# Recognizing an acidic surface with a nanobody

A surface that mixes carboxylates with exposed hydrocarbon poses two problems at once. A binder gains by covering the nonpolar side chains, but must compensate nearby acids for the water they lose. The target here, a protein annotated as Integron from Aurantiacibacter gangjinensis, has such a site, with hydrophobic strands bordered by aspartate-bearing loops.

Target sequence: MLVAPGVAAHDPADAQPVMIGLDGPNLDACGGYGEVDPLDPDGDNFLAVRAAPTTRSSIMDRIHTGQGLLFCDVDGDWVGVVYRGEGQDDWDCGTNINLPEPREYHGPCRHGWVHGDYVTLLIG

Starting nanobody: EVQLVESGGGLVQAGGSLRLSCAASGFTISGKKTTWYRQAPGKEREWVAAIRSDGSTYYADSVKGRFTISRDNSKNTVYLQMNSLKPEDTAVYYCNVFVLTSSRRINSYWGQGTQVTVSS

The two are predicted to dock like this:
């Protein structure tokens, strides 16, 4: 059957996993710790955590000024982060380990992509 | 060698003005988020102002309307113009530049700081 004219392009946003262990097997699986910058209370007043490193991907979470973030991955201007959600302040995200090879993050903590303009690296 | 050097601090009377500079060498400051922080003795480091990769700016409420951050790419320098200074602005001021590299590494560069002292 012939393809009809004007077939629409595929939906633009697929998930991209946050990788851990990128700094090599002798370092922690996520090398940095930081937090969300002060956000404008008269604007959106949140930072979107996205499924992929693009504003075209789904918002997986909304986080706020001062939220602590493990900085694990980078893609362009975006940082792949792992973090504790509400009620998870004591959780071990499983990133204080050495990995023989990089792998996708599948631990118990929240994760996704944030734009680097709205976060600050504090340690690492 | 990568360096950030803050300058322009000093002693100034309340109501006065100072302009701080954060000069970068060893990398290009254009298109990179730069943030000013300050730390007074015995206090935690305080976020003051940022200029983002696209040139947009944001300020802490305590300095909004008095401080202006700007970037001069031709001089590889970020400035903090501080007007209407108050004794509570007394601190060491630090600049920070956030760099995301093609090697998937996250780098953050800090200067050594410049002292600002505001007398009443």
């Amino acid at each position: 059957m012939l393809v009809a004219p004007g077939v629409a392009a595929h939906d633009p946003a697929d998930a991209q996993p946050v990788m851990i262990g990128l700094d090599g097997p002798n370092l922690d699986a996520c090398g940095g710790y930081g937090e969300v910058d002060p956000l404008d209370p008269d604007g959106d007043n949140f930072l979107a955590v996205r499924a992929a490193p693009t504003t075209r991907s789904s918002i997986m979470d909304r986080i706020h000024t001062g939220q602590g973030l493990l900085f694990c991955d980078v893609d362009g201007d975006w940082v792949g982060v792992v973090y504790r959600g509400e009620g998870q302040d004591d959780w071990d995200c499983g990133t204080n380990i050495n990995l023989p090879e990089p792998r996708e993050y599948h631990g118990p903590c929240r994760h996704g992509w944030v734009h680097g303009d709205y976060v600050t690296l504090l340690i690492g | 060698e990568v360096q950030l050097v803050e300058s322009g601090g000093g002693l100034v009377q309340a109501g006065g003005s100072l302009r701080l500079s954060c000069a970068a060498s060893g990398f290009t400051i254009s298109g990179k988020k730069t943030t000013w922080y300050r730390q007074a003795p015995g206090k935690e480091r305080e976020w003051v102002a940022a200029i983002r990769s696209d040139g947009s700016t944001y300020y802490a409420d305590s300095v909004k309307g008095r401080f202006t951050i700007s970037r001069d790419n031709s001089k590889n320098t970020v400035y903090l113009q501080m007007n209407s200074l108050k004794p509570e602005d007394t601190a060491v001021y630090y600049c920070n530049v956030f760099v995301l590299t093609s090697s998937r590494r996250i780098n953050s560069y800090w200067g050594q700081g410049t002292q600002v002292t505001v007398s009443s």

Every structure and outcome below reflects a computational model's view of the interface, with nothing measured in a laboratory. Numbering is sequential along each chain and follows no antibody scheme. Each candidate is made from and compared with the parent sequence, the best design up to that point.

## CDR3 and the hydrophobic strands

The first candidate is R104K/R105I/I106L. The binder's Arg104 pairs with target Asp73 and rests on Leu22, Arg105 grazes target Asp23 and Val74, and Ile106 covers target Phe71 and Val74. For predicted binding, the mutations are essentially inconsequential, and the parent sequence stays. Lys104 keeps the salt bridge, Leu106 covers the same hydrophobic pair, and Ile105 finds no lasting partner. Similar chemistry at 104 and 106 probably explains the tolerance.

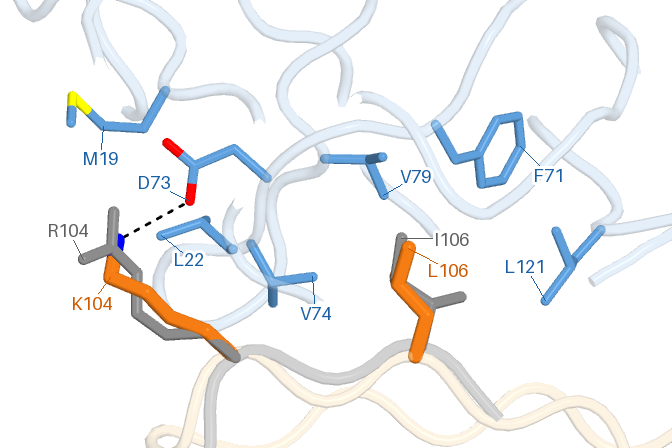
I106L and R104K near target Leu22, Phe71, Asp73 and Val74, with old side chains gray, new ones orange and target residues blue. Only one of the repeated predictions is pictured each time, with dashes for its possible hydrogen bonds; the discussion ignores those that don't recur across predictions.

R52L/S108A alters CDR2's Arg52, which lies against target Asp117 and Tyr118, and CDR3's Ser108, which meets target Leu121. The variant shows far poorer predicted binding. Ala108 retains its contact, but Leu52 trades Tyr118 for target Leu39, and the binder's Tyr58 loses a hydrogen bond to the Leu39 backbone. Removing a positive charge beside Asp117 is a plausible cost, though neither mutation is isolated.

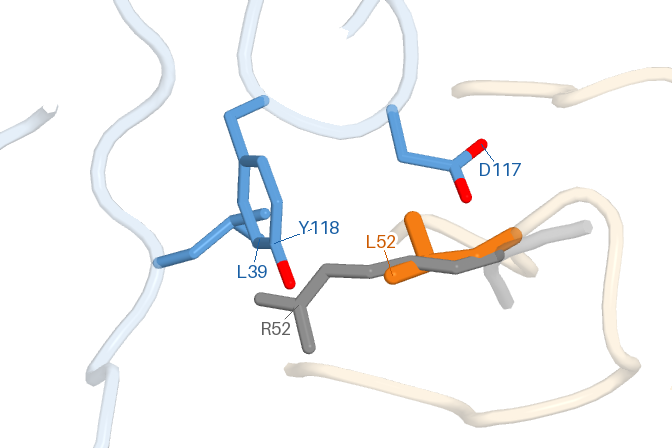
R52L beside target Leu39, Asp117 and Tyr118.

K33P/F98Y/L100F spans CDR1 and CDR3. The binder's Lys33 forms a salt bridge with target Asp37 and hydrogen bonds to Thr120 and the backbone of Asp117 and Val119. Its Phe98 sits among target Phe71, Val79, Gly116, Val119 and Leu121, and its Leu100 against target Val74, Asp77 and Val79. With these mutations, the modelled complex seems much more loosely bound. No reliable arrangement emerges. Proline cannot reproduce lysine's polar network, although the larger CDR3 side chains may also contribute.

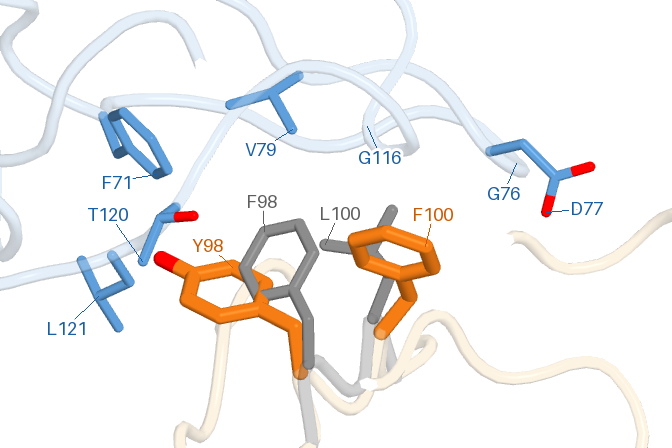
F98Y and L100F, laid onto the parent's pose, near target Phe71, Asp77, Val79 and Leu121.

## CDR2 and the Asp117 loop

R52Y/F98M/R104S replaces the binder's arginines at target Asp117 and Asp73, along with its ring at target Phe71. For predicted binding, the combination is very harmful. The nanobody cannot be placed with confidence, so contacts offer no explanation, though shedding positive charge may be unfavorable on so acidic a surface.

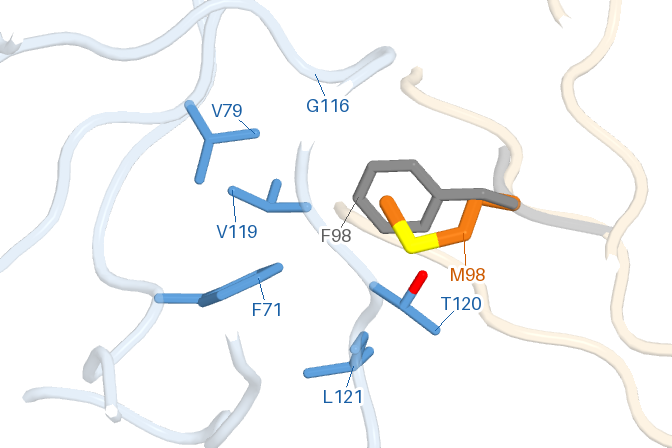
F98M among target Phe71, Val79, Val119 and Leu121.

K33Y/R52S exchanges the binder's lysine at target Asp37 and its arginine at target Asp117 and Tyr118 for hydroxyl-bearing residues. The variant shows much poorer computed binding. Its position on the target is uncertain. Hydroxyls can donate hydrogen bonds, but probably cannot stand in for long, charged side chains among these carboxylates.

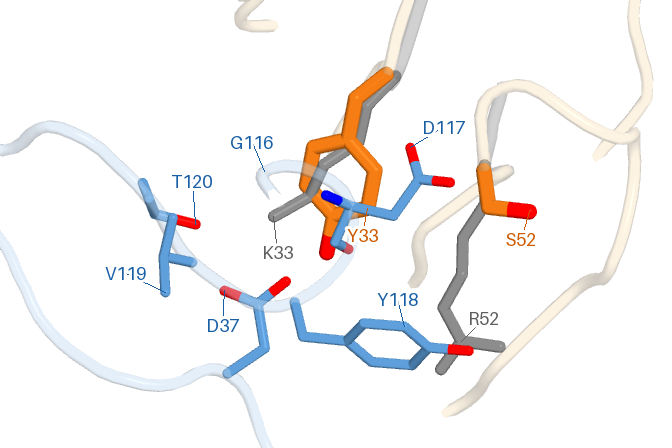
K33Y and R52S, superimposed on the parent's pose, near target Asp37, Asp117, Tyr118 and Thr120.

R52F/S108F puts aromatic rings where the binder's Arg52 meets target Asp117 and Tyr118 and its Ser108 meets target Leu121. With this pair, the predicted complex seems far more loosely bound. No dependable pose results. Phenylalanine offers Asp117 no countercharge and may be too bulky at 108, but the two effects cannot be separated.

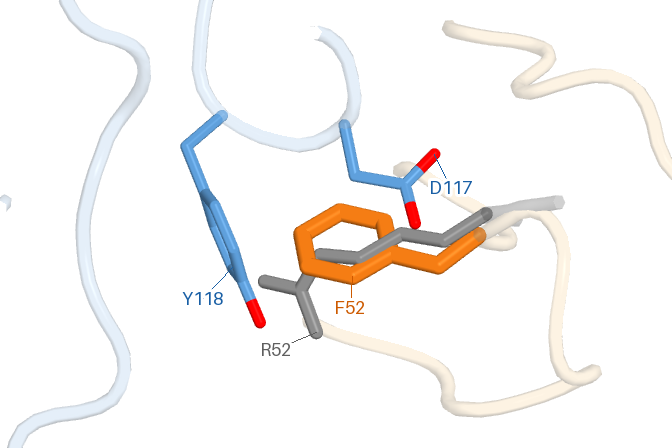
R52F next to target Asp117 and Tyr118.

R52L/R104G changes the binder arginine lying along target Asp117 and Tyr118 and the one paired with target Asp73. For modelled binding, it is strongly harmful. Leu52 still touches both neighbors, Gly104 only brushes target Val74, and the binder's Tyr58 again loses its hydrogen bond to target Leu39 and its contact with Pro38. That both R52L candidates disturb Tyr58 alike suggests that position 52 is responsible.

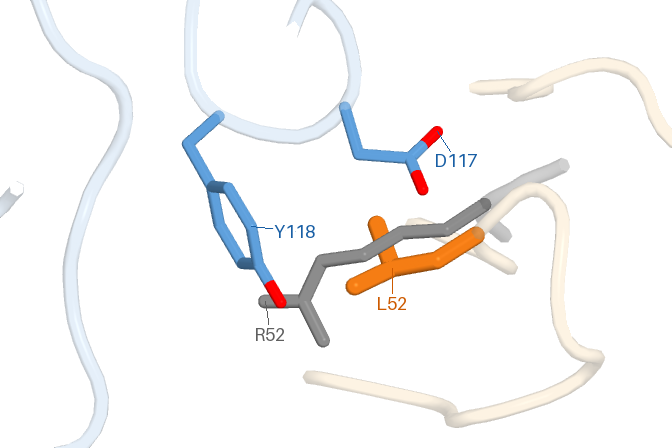
R52L with target Asp117 and Tyr118.

In S53L/R104Y, the binder residues replaced are Ser53, which hydrogen-bonds to target Asp117 through both backbone and side chain, and Arg104, the partner of target Asp73. The variant shows poorer predicted binding. Leu53 keeps the backbone bond and lies against target Asp77 and Asp117, while Tyr104 skims target Leu22 and Asp23. Exchanging a hydroxyl for hydrocarbon between two acids may outweigh the hydrogen bonds gained elsewhere.

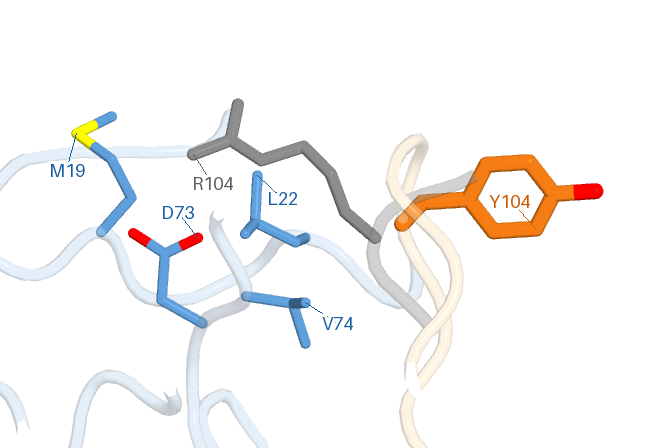
R104Y near target Met19, Leu22, Asp73 and Val74.

## The Leu121 strand and its neighboring loops

R104N/N107V/S108R lies wholly in CDR3, where Arg104 meets target Leu22 and Asp73, Asn107 has no stable partner, and Ser108 touches target Leu121. With these mutations, the modelled complex seems more loosely bound. Asn104 keeps only Leu22, Val107 grazes Leu121, and Arg108 stretches along target Leu121, Leu122 and Ile123. The binder's Tyr37 loses its hydrogen bond to target Thr120, and its Phe98 leaves target Val79, so the long arginine may be shifting the surrounding interface.

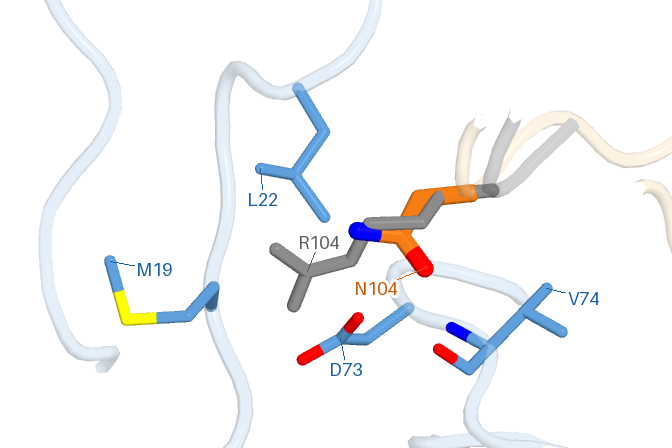
R104N near target Leu22, Asp73 and Val74.

R52D/L100F reverses the binder's charge beside target Asp117 and enlarges its leucine at target Val74, Asp77 and Val79. For predicted binding, the pair is severely harmful. The model settles on no convincing complex. Repulsion is a reasonable suspicion, since Asp52 would join the binder's Asp54, already close to Asp117, but Phe100 may share the blame.

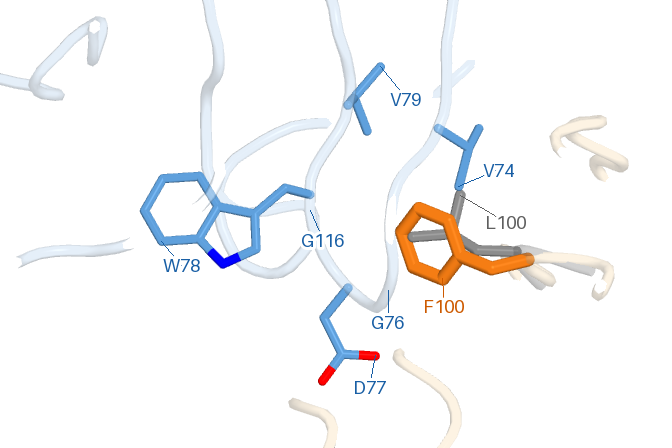
L100F among target Val74, Asp77, Trp78 and Val79.

R52S/S53G/T101Y shortens two binder residues that contact target Asp117 and enlarges Thr101, which only just reaches target Val74. The variant shows far poorer binding in the prediction. There is no trustworthy pose to inspect, but Asp117 would presumably lose both a neighboring cation and a hydroxyl partner.

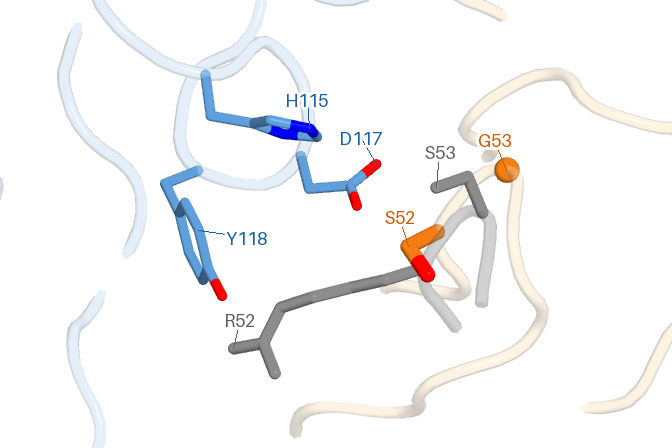
R52S and S53G beside target His115, Asp117 and Tyr118.

R52Y/L100K removes a binder cation at target Asp117 and Tyr118 and adds one where Leu100 meets target Val74, Asp77 and Val79. With this exchange, the computed complex seems much more loosely bound. Its geometry is unresolved. Net charge is unchanged, which suggests that placement matters: lysine might suit Asp77, but is a poor cover for two valines.

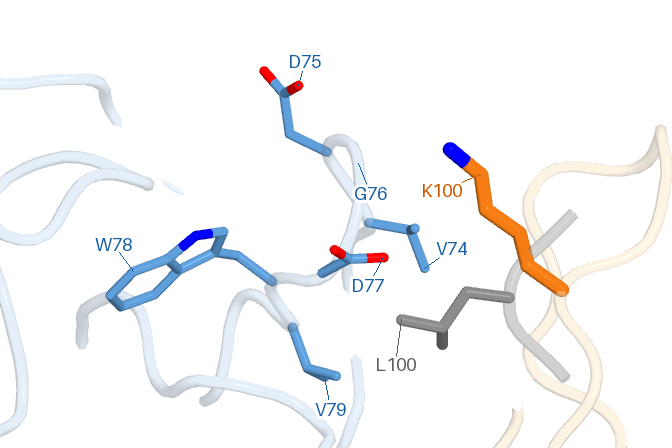
L100K, laid onto the parent's pose, near target Val74, Asp75, Asp77 and Val79.

K33T/Y58S/L100M involves every CDR. The binder's Lys33 pairs with target Asp37, Tyr58 lies along target Pro38, Leu39 and Asp40, and Leu100 covers target Val74 and Val79. For expected binding, the set is very harmful. No clear binding mode is found. Threonine and serine are probably too short to span the original contacts, and methionine's part is unknown.

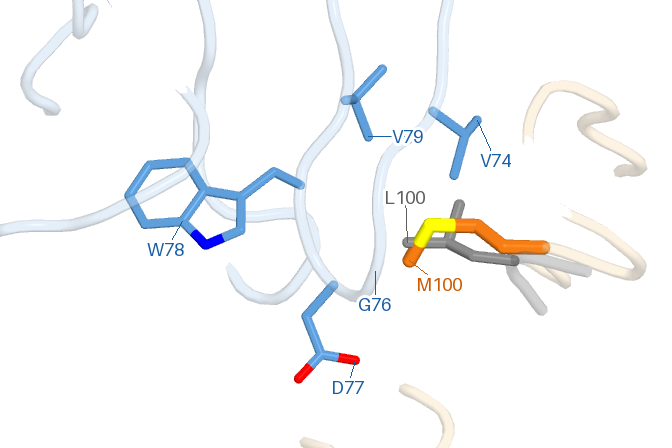
L100M with target Val74, Gly76, Asp77 and Val79.

F98L/T101S/R104G trims three CDR3 side chains: Phe98 in the target's Phe71, Val79 and Leu121 patch, Thr101 at the fringe of target Val74, and Arg104 at target Asp73. The variant shows better predicted binding and becomes the parent sequence. Leu98 rests on target Gly116, Ser101 and Gly104 brush Val74, and the binder's Ser108 gains a hydrogen bond to the Leu121 backbone. Contacts are mostly lost, so they do not readily explain the gain. The Asp73 salt bridge does appear dispensable, which further implicates position 52 in the R52L/R104G result.

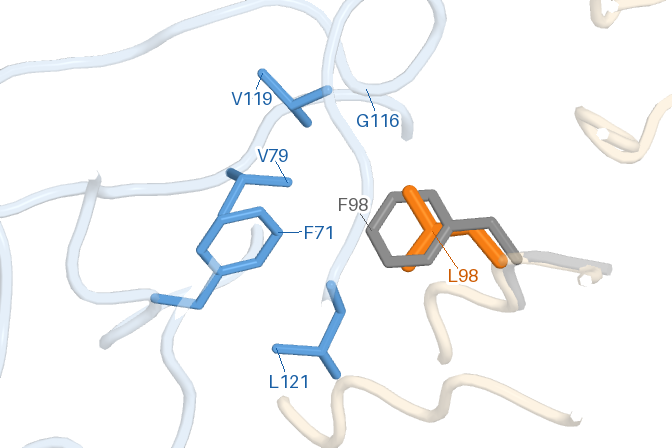
F98L among target Phe71, Val79, Gly116 and Leu121.

S53T/N107T changes the binder's serine that hydrogen-bonds to target Asp117 and its asparagine that now grazes target Leu121. With both threonines, the modelled complex seems more tightly bound, and they are carried into the parent sequence. Thr53 preserves the hydrogen bonds and adds packing against Asp117, while Thr107 remains peripheral. Elsewhere, the binder's Arg45 meets target Leu122, its Trp47 bonds to target Asp37, and its Asn96 bonds to the Leu121 backbone. Unlike leucine, threonine at 53 adds bulk while keeping a hydroxyl, a plausible advantage, although Thr107 may also contribute.

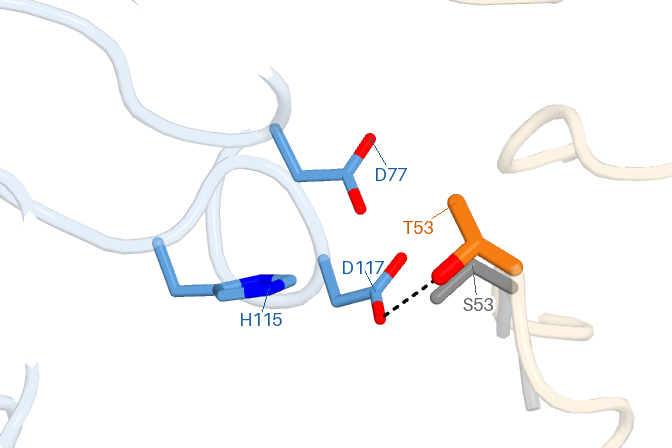
S53T near target Asp77, His115 and Asp117.

## Contacts around Pro38 and Val74

D54E/Y58F/I106T alters the binder's Asp54, near the like-charged target Asp117; Tyr58, which lines target Pro38 to Asp40 and bonds to the Leu39 backbone; and Ile106, on target Phe71, Asp73 and Val74. For predicted binding, it makes little difference, and the parent sequence stands. Glu54 remains near Asp117, Phe58 keeps the packing without the hydrogen bond, and Thr106 still covers Phe71 and Val74. A new salt bridge from binder Arg105 to target Asp23 may offset one lost between binder Arg45 and target Glu35.

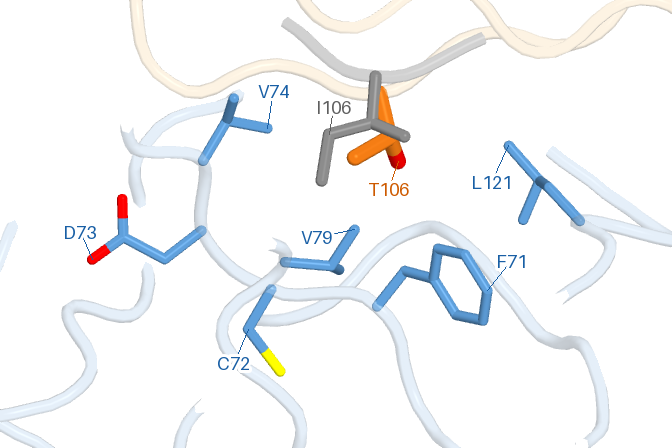
I106T against target Phe71, Asp73 and Val74.

L100F/G104A/S108G changes the binder's Leu100, on target Val74, Asp77 and Val79; Gly104, which skims Val74; and Ser108, bonded to the backbone of target Leu121. The variant shows much poorer computed binding. Phe100 additionally reaches target Gly76 and Ala104 stays marginal, but Gly108 loses the hydrogen bond and most of its packing. Framework bonds to target Glu35 and Asp37 also disappear. The ring may displace the binder, or glycine may loosen the base of CDR3.

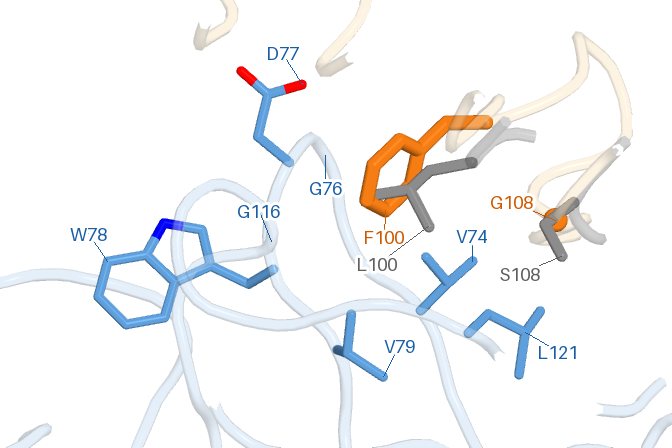
L100F and S108G near target Val74, Gly76, Val79 and Leu121.

K33G/L100F/S108V replaces the binder's lysine at target Asp37, Val119 and Thr120, its leucine at target Val74 and Val79, and its serine at target Leu121. With these mutations, the predicted complex seems far more loosely bound. The nanobody has no well-defined placement. Loss of the lysine network is a likely contributor, though the other mutations cannot be cleared.

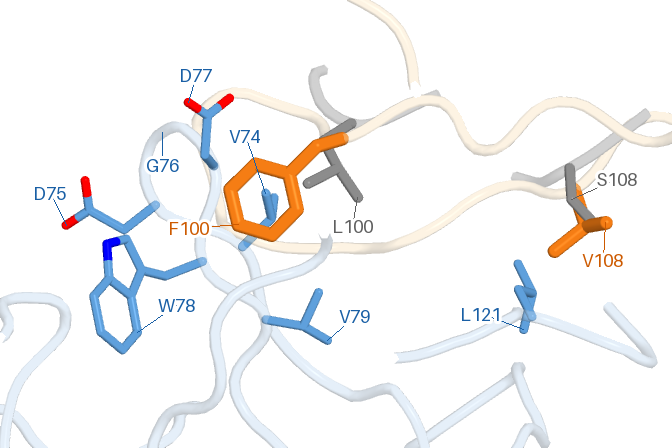
L100F and S108V, superimposed on the parent's pose, near target Val74, Asp77, Val79 and Leu121.

## The interface as a whole

The best design carries S53T/F98L/T101S/R104G/N107T. Its interface is confidently modelled, and its predicted binding is far better than that of the starting nanobody.

Final sequence: EVQLVESGGGLVQAGGSLRLSCAASGFTISGKKTTWYRQAPGKEREWVAAIRTDGSTYYADSVKGRFTISRDNSKNTVYLQMNSLKPEDTAVYYCNVLVLSSSGRITSYWGQGTQVTVSS

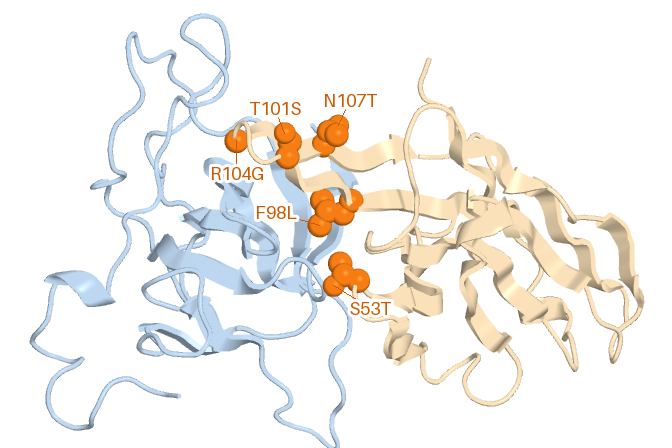
The final complex, with the target pale blue, the binder pale orange and side chains that differ from the start as orange spheres.

The predictions favor precisely placed cations on the binder: Lys33 at target Asp37 and the nearby backbone, and Arg52 along target Asp117 and Tyr118. Every candidate that replaces either fares far worse, although none changes one alone. Beside them, a small hydroxyl-bearing residue at 53 appears to suit Asp117. Positive charge at 104 is not required.

Over the target's hydrophobic strands, the favored binder uses aliphatic side chains of moderate size, Leu98, Leu100 and Ile106, with some latitude at 106. Its Asn96, Ser108 and Trp110 bond to the backbone of target Leu121 and Leu122. An aromatic ring at binder position 58 covers the target's Pro38 loop, apparently without needing a hydroxyl, while framework Tyr37, Arg45 and Trp47 engage target Thr120, Glu35 and Asp37, respectively.

With the caution that these mutations are all tested in combination, the predictions argue against removing the charge at 33 or 52, dropping the hydroxyl at 53, replacing Ser108, or putting an aromatic, longer or charged side chain at 100.